# Designing a minibinder against a cold-shock protein

The target is a member of the cold-shock DNA-binding protein family from Hyphomicrobiales.

Target sequence: MNFFCVTITRNVRVCALEKNMTTGTVKWFNGQKGFGFIQPDDGGNDVFVHVSAVERAGLAGLAEGQKVNFELKTDKMRGKVSAENLSLA

Starting binder sequence: SYLNAVANGIDLYFADFEGSVEEARREGREMYRIFVLHAKSGRMRRRIRRVVEETMEFVLEEIEERKANQ

In silico complex, binder last:
Amino acid sequence: MNFFCVTITRNVRVCALEKNMTTGTVKWFNGQKGFGFIQPDDGGNDVFVHVSAVERAGLAGLAEGQKVNFELKTDKMRGKVSAENLSLA
Amino acid sequence: SYLNAVANGIDLYFADFEGSVEEARREGREMYRIFVLHAKSGRMRRRIRRVVEETMEFVLEEIEERKANQ
């Protein structure tokens, strides 16, 4: 959970909860099976990405080594994390 | 770790799977083959196999339950 703060006036600051967006590098993506993994730049656990998220982003696929921005999505029912809201970095 | 990512990925991959149990089993074997292509050692390959086998066991049971409730 990330915060950012902006100063509205000299004496007043506003902090807001930043979206859980991060940058990572595609570890590998198998277009035939339609999934792969992204390694977050912050060194966290590898994150699963399904081809549906890639297609929703308007991308034909991902290439090993590609830098991407993405959001961590937690599946409420299963508690598992995957990548969503992809874009090329 | 990669092993945690493998388990999570299998779980998510099959979350909305609508095929038969046998199709799911086939998909699981193909996923295993792909995961091991990215393993650097025999020890890592054995660990991946165990994680896949254990995770797929739960996945197949869930798929059977979904089919039974249709």

Every structure and binding effect described here is computed rather than measured.

## Step 1

The binder takes leucine in place of Phe14, a helix 1 residue with no lasting target contact. Is this variant predicted to outperform the starting design?

Result: Yes, it is predicted to bind better, and the change is kept. Leu14 also stays off the target, but neighboring binder Tyr13 gains a hydrogen bond to the backbone of target Lys33, so the benefit may be indirect.

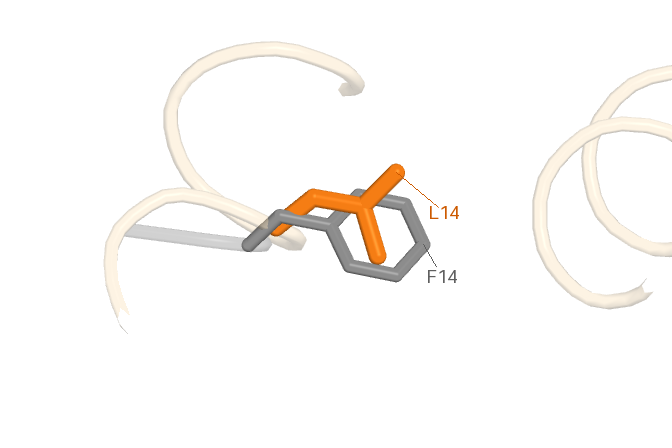
Leucine (orange) in place of Phe14 (gray), with no target residue (blue in other close-ups) near enough to draw. Throughout, dashed lines are the polar contacts of just the one model drawn; a bond that most other predictions lack is treated as absent in the text.

## Step 2

Tyrosine goes in place of Asp11 (helix 1) and tryptophan in place of Glu30 (helix 2). The old residues form salt bridges with target Arg78 and Lys33, respectively. Does this improve or worsen predicted binding?

Result: It worsens it greatly, and both changes are dropped. No reliable binding position emerges. Trading paired charges for bulky rings may be responsible, though neither change is tested alone.

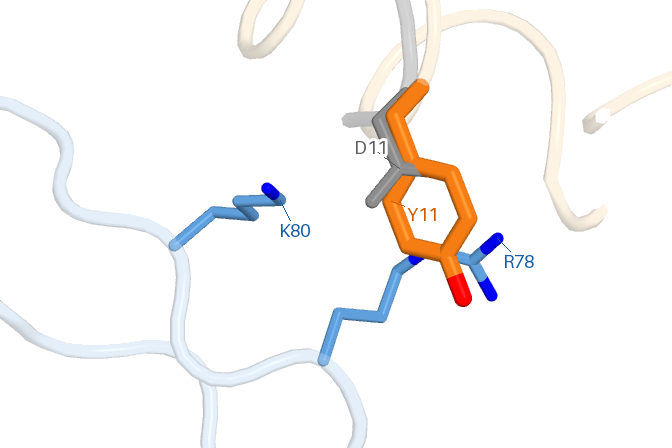
Tyrosine in place of Asp11, overlaid on the earlier pose, with target Arg78 and Lys80.

## Step 3

Binder His38, in helix 2, rests against target Trp28. Is phenylalanine in place of His38 positive, negative or null for predicted affinity?

Result: Strongly negative, most likely, so His38 stays. The complex can no longer be modelled with confidence. Histidine's smaller, polar ring may suit this spot, but there are no contacts to confirm that.

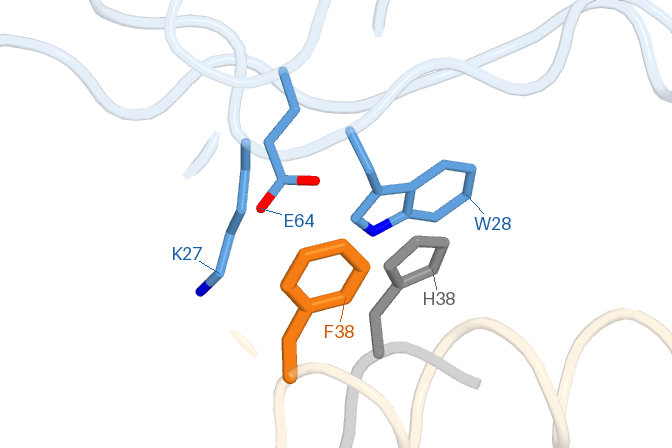
Phenylalanine in place of His38, with target Lys27, Trp28 and Glu64.

## Step 4

Binder Ile34, in helix 2, nestles among target Trp28, Asn30, Lys33 and Phe35. Is histidine in place of Ile34 expected to beat the best design so far?

Result: No, it is expected to bind far worse, so Ile34 stays. The binder's placement becomes uncertain. A polar ring probably fits poorly where a branched hydrophobic side chain covers the target's aromatics.

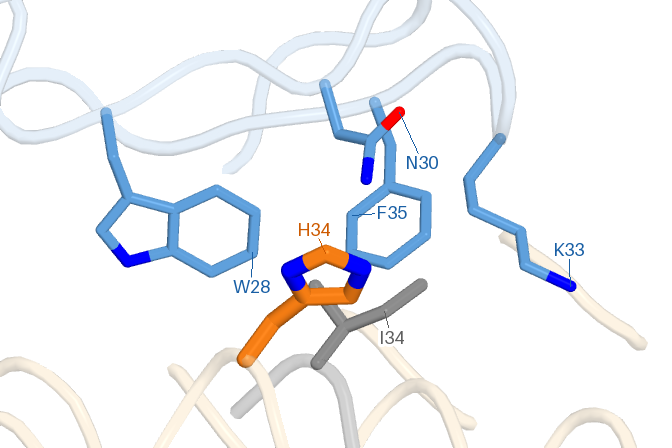
Histidine in place of Ile34, with target Trp28, Asn30, Lys33 and Phe35.

## Step 5

Helix 1 takes asparagine in place of Tyr2 and isoleucine in place of Val6. Tyr2 lies against target Lys27, Trp28 and Phe37 and hydrogen-bonds to Trp28, while Val6 grazes Phe37. Does modelled binding improve or worsen?

Result: It improves, and both changes are kept. Asn2 only brushes target Lys27 and Asp46, and Ile6 still just grazes Phe37. These contacts do not explain the gain, and neither change can be credited alone.

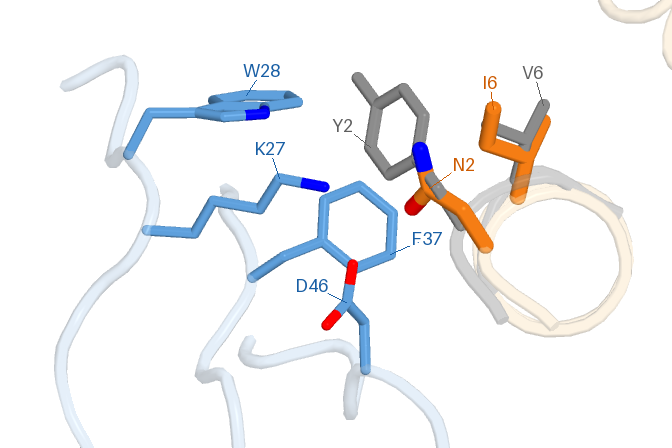
Asparagine in place of Tyr2 and isoleucine in place of Val6, with target Lys27, Trp28, Phe37 and Asp46.

## Step 6

Binder Asn4, in helix 1, makes no consistent target contact. How does glutamate in place of Asn4 rate for predicted affinity: positive, negative or null?

Result: Null, most likely, so Asn4 stays. Glu4 skims target Asn45, and binder Asn2 settles against target Asp46, contacts that seem too peripheral to matter.

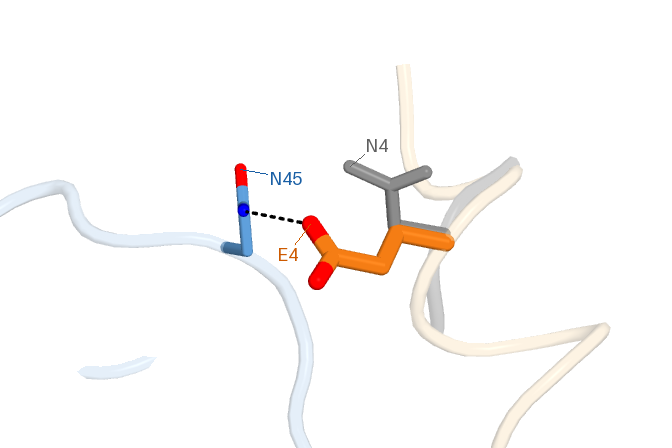
Glutamate in place of Asn4, with target Asn45.

## Step 7

Ser1, in the binder's opening loop, lightly touches target Asn45. Is phenylalanine in place of Ser1 predicted to outperform the best design so far?

Result: No, it falls far short in predicted binding and is dropped. Phe1 lies against target Trp28 and Phe37, and binder Tyr13 gains packing against target Lys33. The new ring may disturb how the helices sit on aromatics they already use.

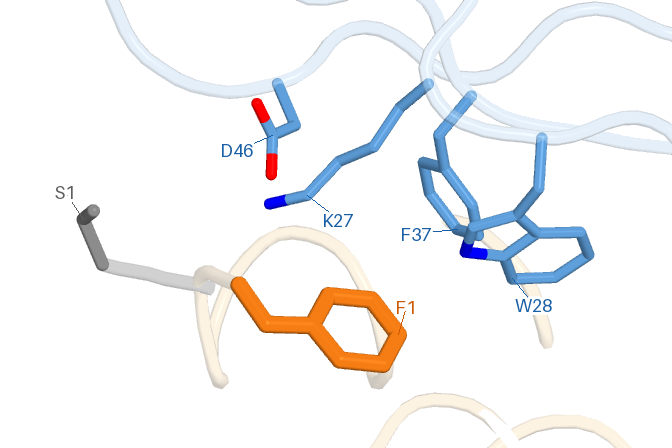
Phenylalanine in place of Ser1, with the old binder overlaid on the new pose, beside target Lys27, Trp28, Phe37 and Asp46.

## Step 8

Alanine goes in place of Ser1 and histidine in place of Asn2. Ser1 brushes target Asn45, and Asn2 brushes target Lys27 and Asp46. Does the pair help or hurt predicted binding?

Result: It hurts, and neither change is kept. Ala1 presses against Asn45, while His2 meets target Lys27 and Phe37 and hydrogen-bonds to Asp46. These closer contacts leave the loss unexplained.

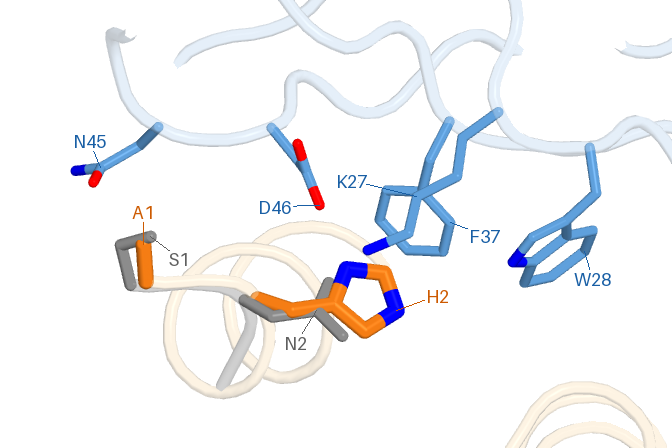
Alanine in place of Ser1 and histidine in place of Asn2, with target Lys27, Trp28, Phe37, Asn45 and Asp46.

## Step 9

Helix 1 takes lysine in place of Ala5 and serine in place of Ala15. Ala5 sits against target Phe37 and Asp46, and Ala15 against target Arg78. Is the pair positive, negative or null for computed affinity?

Result: Strongly negative, most likely, so both alanines stay. No dependable arrangement of the complex is found. Lysine may be too long for the space at position 5, though the serine could also contribute.

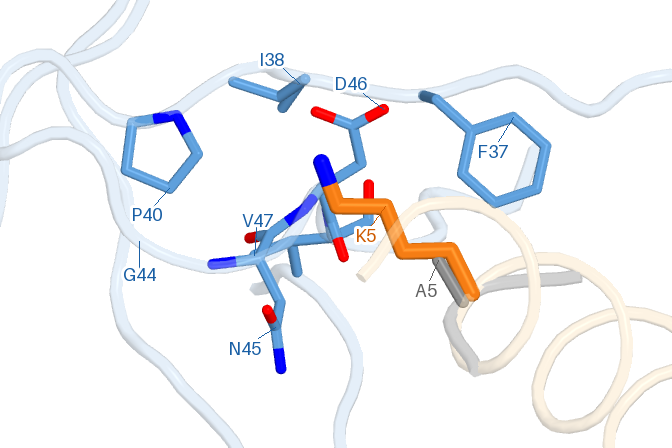
Lysine in place of Ala5, overlaid on the earlier pose, with target residues including Phe37, Asp46 and Val47.

## Step 10

The binder's Phe35, in helix 2, contacts the target's Trp28, Phe35 and Phe37. Is isoleucine in place of binder Phe35 expected to beat the best design so far?

Result: Yes, it is expected to bind far better, and the change is kept. Ile35 still contacts target Trp28 and Phe35, while binder Ile6 now packs against target Phe37. Binder Glu30 trades its salt bridge with target Lys33 for packing. The smaller side chain plausibly lets both helices fit the aromatic surface better.

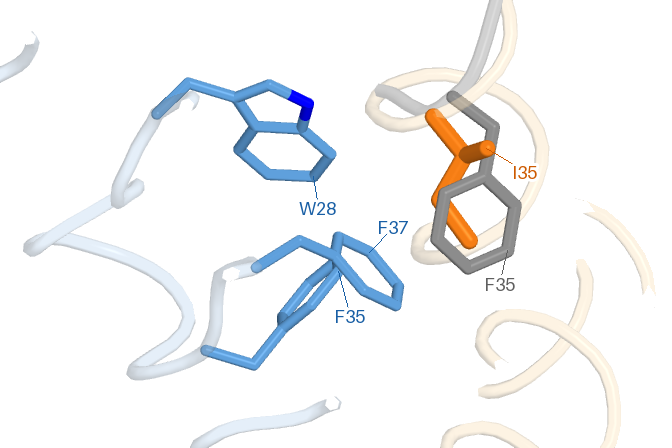
Isoleucine in place of binder Phe35, with target Trp28, Phe35 and Phe37.

## Step 11

Binder Ile35 now rests on target Trp28 and Phe35. Does tryptophan in place of Ile35 improve or worsen modelled binding?

Result: It worsens it greatly, so Ile35 stays. Trp35 contacts target Trp28 and Phe37, and binder Ile6 loses its packing against Phe37. As with phenylalanine, a large ring here seems to keep helix 1 from settling.

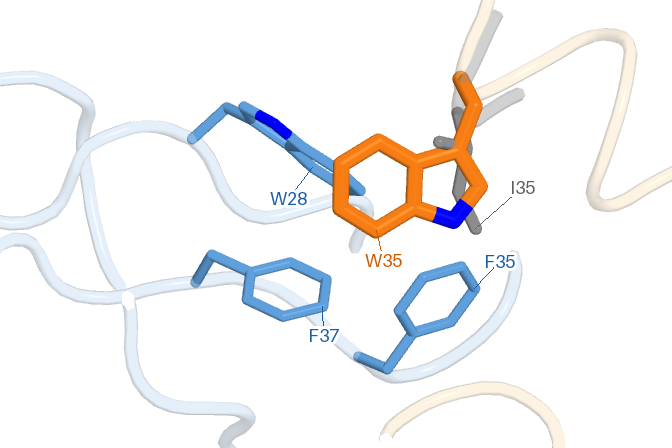
Tryptophan in place of Ile35, with target Trp28, Phe35 and Phe37.

## Step 12

Helix 2 takes lysine in place of Glu27 and aspartate in place of Glu30. Glu27 forms a salt bridge with target Lys33, and Glu30 leans on that same lysine. Is the pair positive, negative or null for predicted affinity?

Result: Strongly negative, most likely, and both are dropped. Lys27 holds no stable target contact, while Asp30 forms a salt bridge with Lys33. Reversing the charge at position 27 is a plausible cause, although this step does not isolate it.

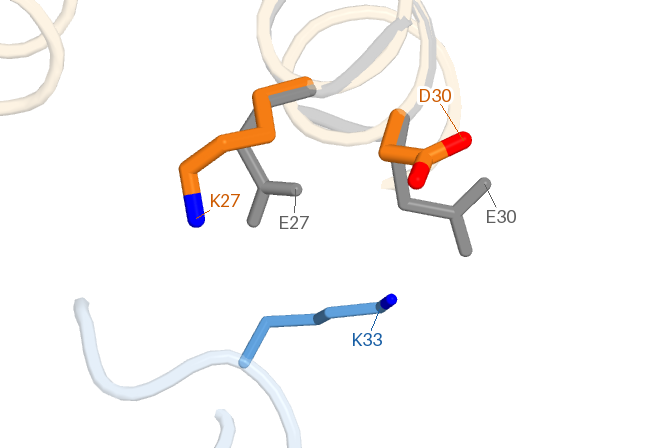
Lysine in place of Glu27 and aspartate in place of Glu30, with target Lys33.

## Step 13

In the best design so far, binder Ser1 makes a backbone hydrogen bond to target Asn45. Is glutamate in place of Ser1 predicted to do better?

Result: No, it is predicted to bind worse, so Ser1 stays. Glu1 forms a salt bridge with target Lys27 and a hydrogen bond to Trp28, but lies near the target's negative Asp46. Repulsion and the lost Asn45 bond may outweigh the gains.

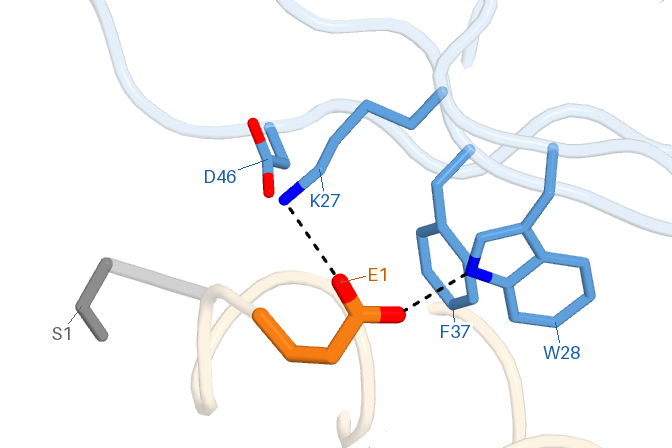
Glutamate in place of Ser1, with the old binder overlaid on the new pose, beside target Lys27, Trp28, Phe37 and Asp46.

## Step 14

Binder Glu27 pairs its charge with target Lys33. Does tryptophan in place of Glu27 strengthen or weaken predicted binding?

Result: It weakens it greatly, so Glu27 stays. Trp27 finds no lasting target contact, and binder Glu30 regains its salt bridge with Lys33. As in step 12, a bridge from position 30 apparently cannot replace the one from position 27.

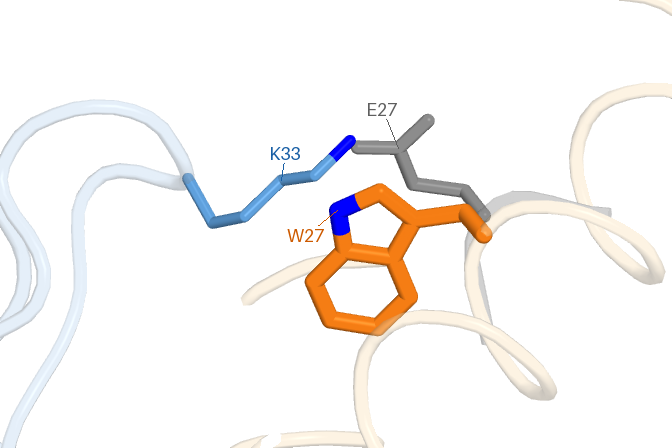
Tryptophan in place of Glu27, with target Lys33.

## Step 15

Tyrosine in place of Asn2 and valine in place of Ile6 restore the binder's original residues. Asn2 grazes target Lys27 and Asp46, and Ile6 rests on target Phe37. Is the pair positive, negative or null for computed affinity?

Result: Null, most likely, so Asn2 and Ile6 stay. Tyr2 contacts target Lys27, Phe37 and Asp46 and hydrogen-bonds to Trp28. Val6 packs against Phe37, and binder Ala5 reaches target Val47. The advantage seen in step 5 may fade because, with Ile35 present, either residue at position 6 reaches Phe37.

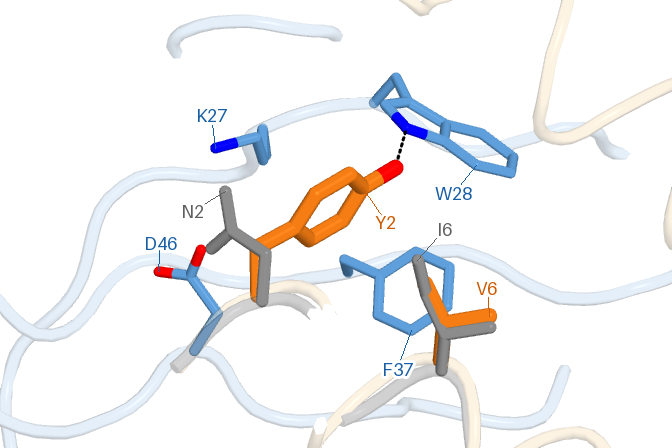
Tyrosine in place of Asn2 and valine in place of Ile6, with target Lys27, Trp28, Phe37 and Asp46.

## Step 16

Binder Ala5 fits against target Phe37 and Asp46. Is valine in place of Ala5 expected to outperform the best design so far?

Result: No, it is expected to bind worse, so Ala5 stays. Val5 adds contact with target Val47, and binder Asn2 packs against and hydrogen-bonds to Asp46. However, binder Ile6 and Glu30 lose their packing against target Phe37 and Lys33, respectively. The extra bulk probably shifts the helices.

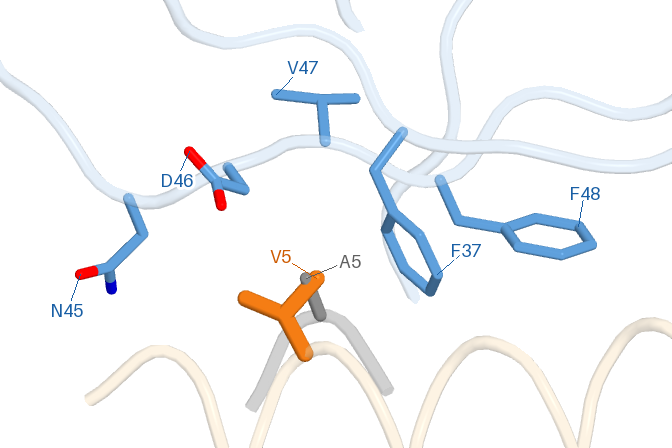
Valine in place of Ala5, with target Phe37, Asn45, Asp46, Val47 and Phe48.

## What this target wants from a binder

The best design overall comes from step 10 and is predicted to bind far better than the start. It carries asparagine in place of Tyr2, isoleucine in place of Val6, leucine in place of Phe14 and isoleucine in place of Phe35.

Final binder sequence: SNLNAIANGIDLYLADFEGSVEEARREGREMYRIIVLHAKSGRMRRRIRRVVEETMEFVLEEIEERKANQ

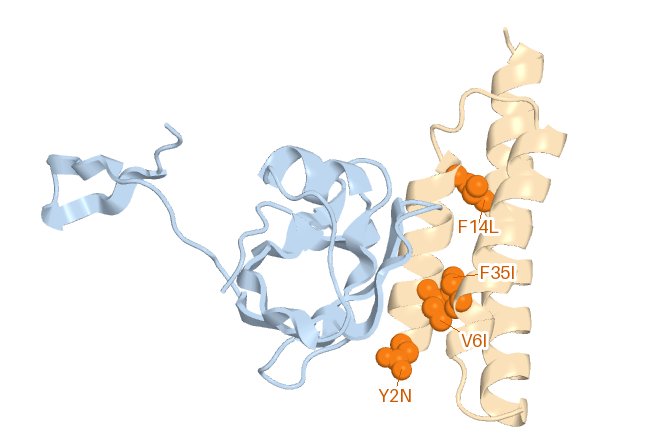
The final complex, with the target pale blue, the binder pale orange and side chains that differ from the start as orange spheres.

The predictions favor covering the target's aromatic strand residues, Trp28, Phe35 and Phe37, mainly with nonaromatic hydrophobic side chains. Binder Ile34 and Ile35 do this alongside Met31 and Ile6, with a small alanine at position 5 and His38 against target Trp28. Binder Leu12 and Tyr13, never varied, extend the interface over target Phe48. Away from the contacts, leucine is favored over phenylalanine at binder position 14.

Around this patch, the predictions favor acidic side chains facing the target's basic ones. The clearest case is binder Glu27 with target Lys33. Binder Asp11 and Glu62 pair with target Arg78, though neither is tested alone.

They disfavor large rings at binder position 35, histidine at 34, phenylalanine at 38, extra bulk at 5, losing the acid at 27, and phenylalanine or glutamate in place of Ser1. New contacts alone are a poor guide, since several variants add them and are still predicted to bind worse.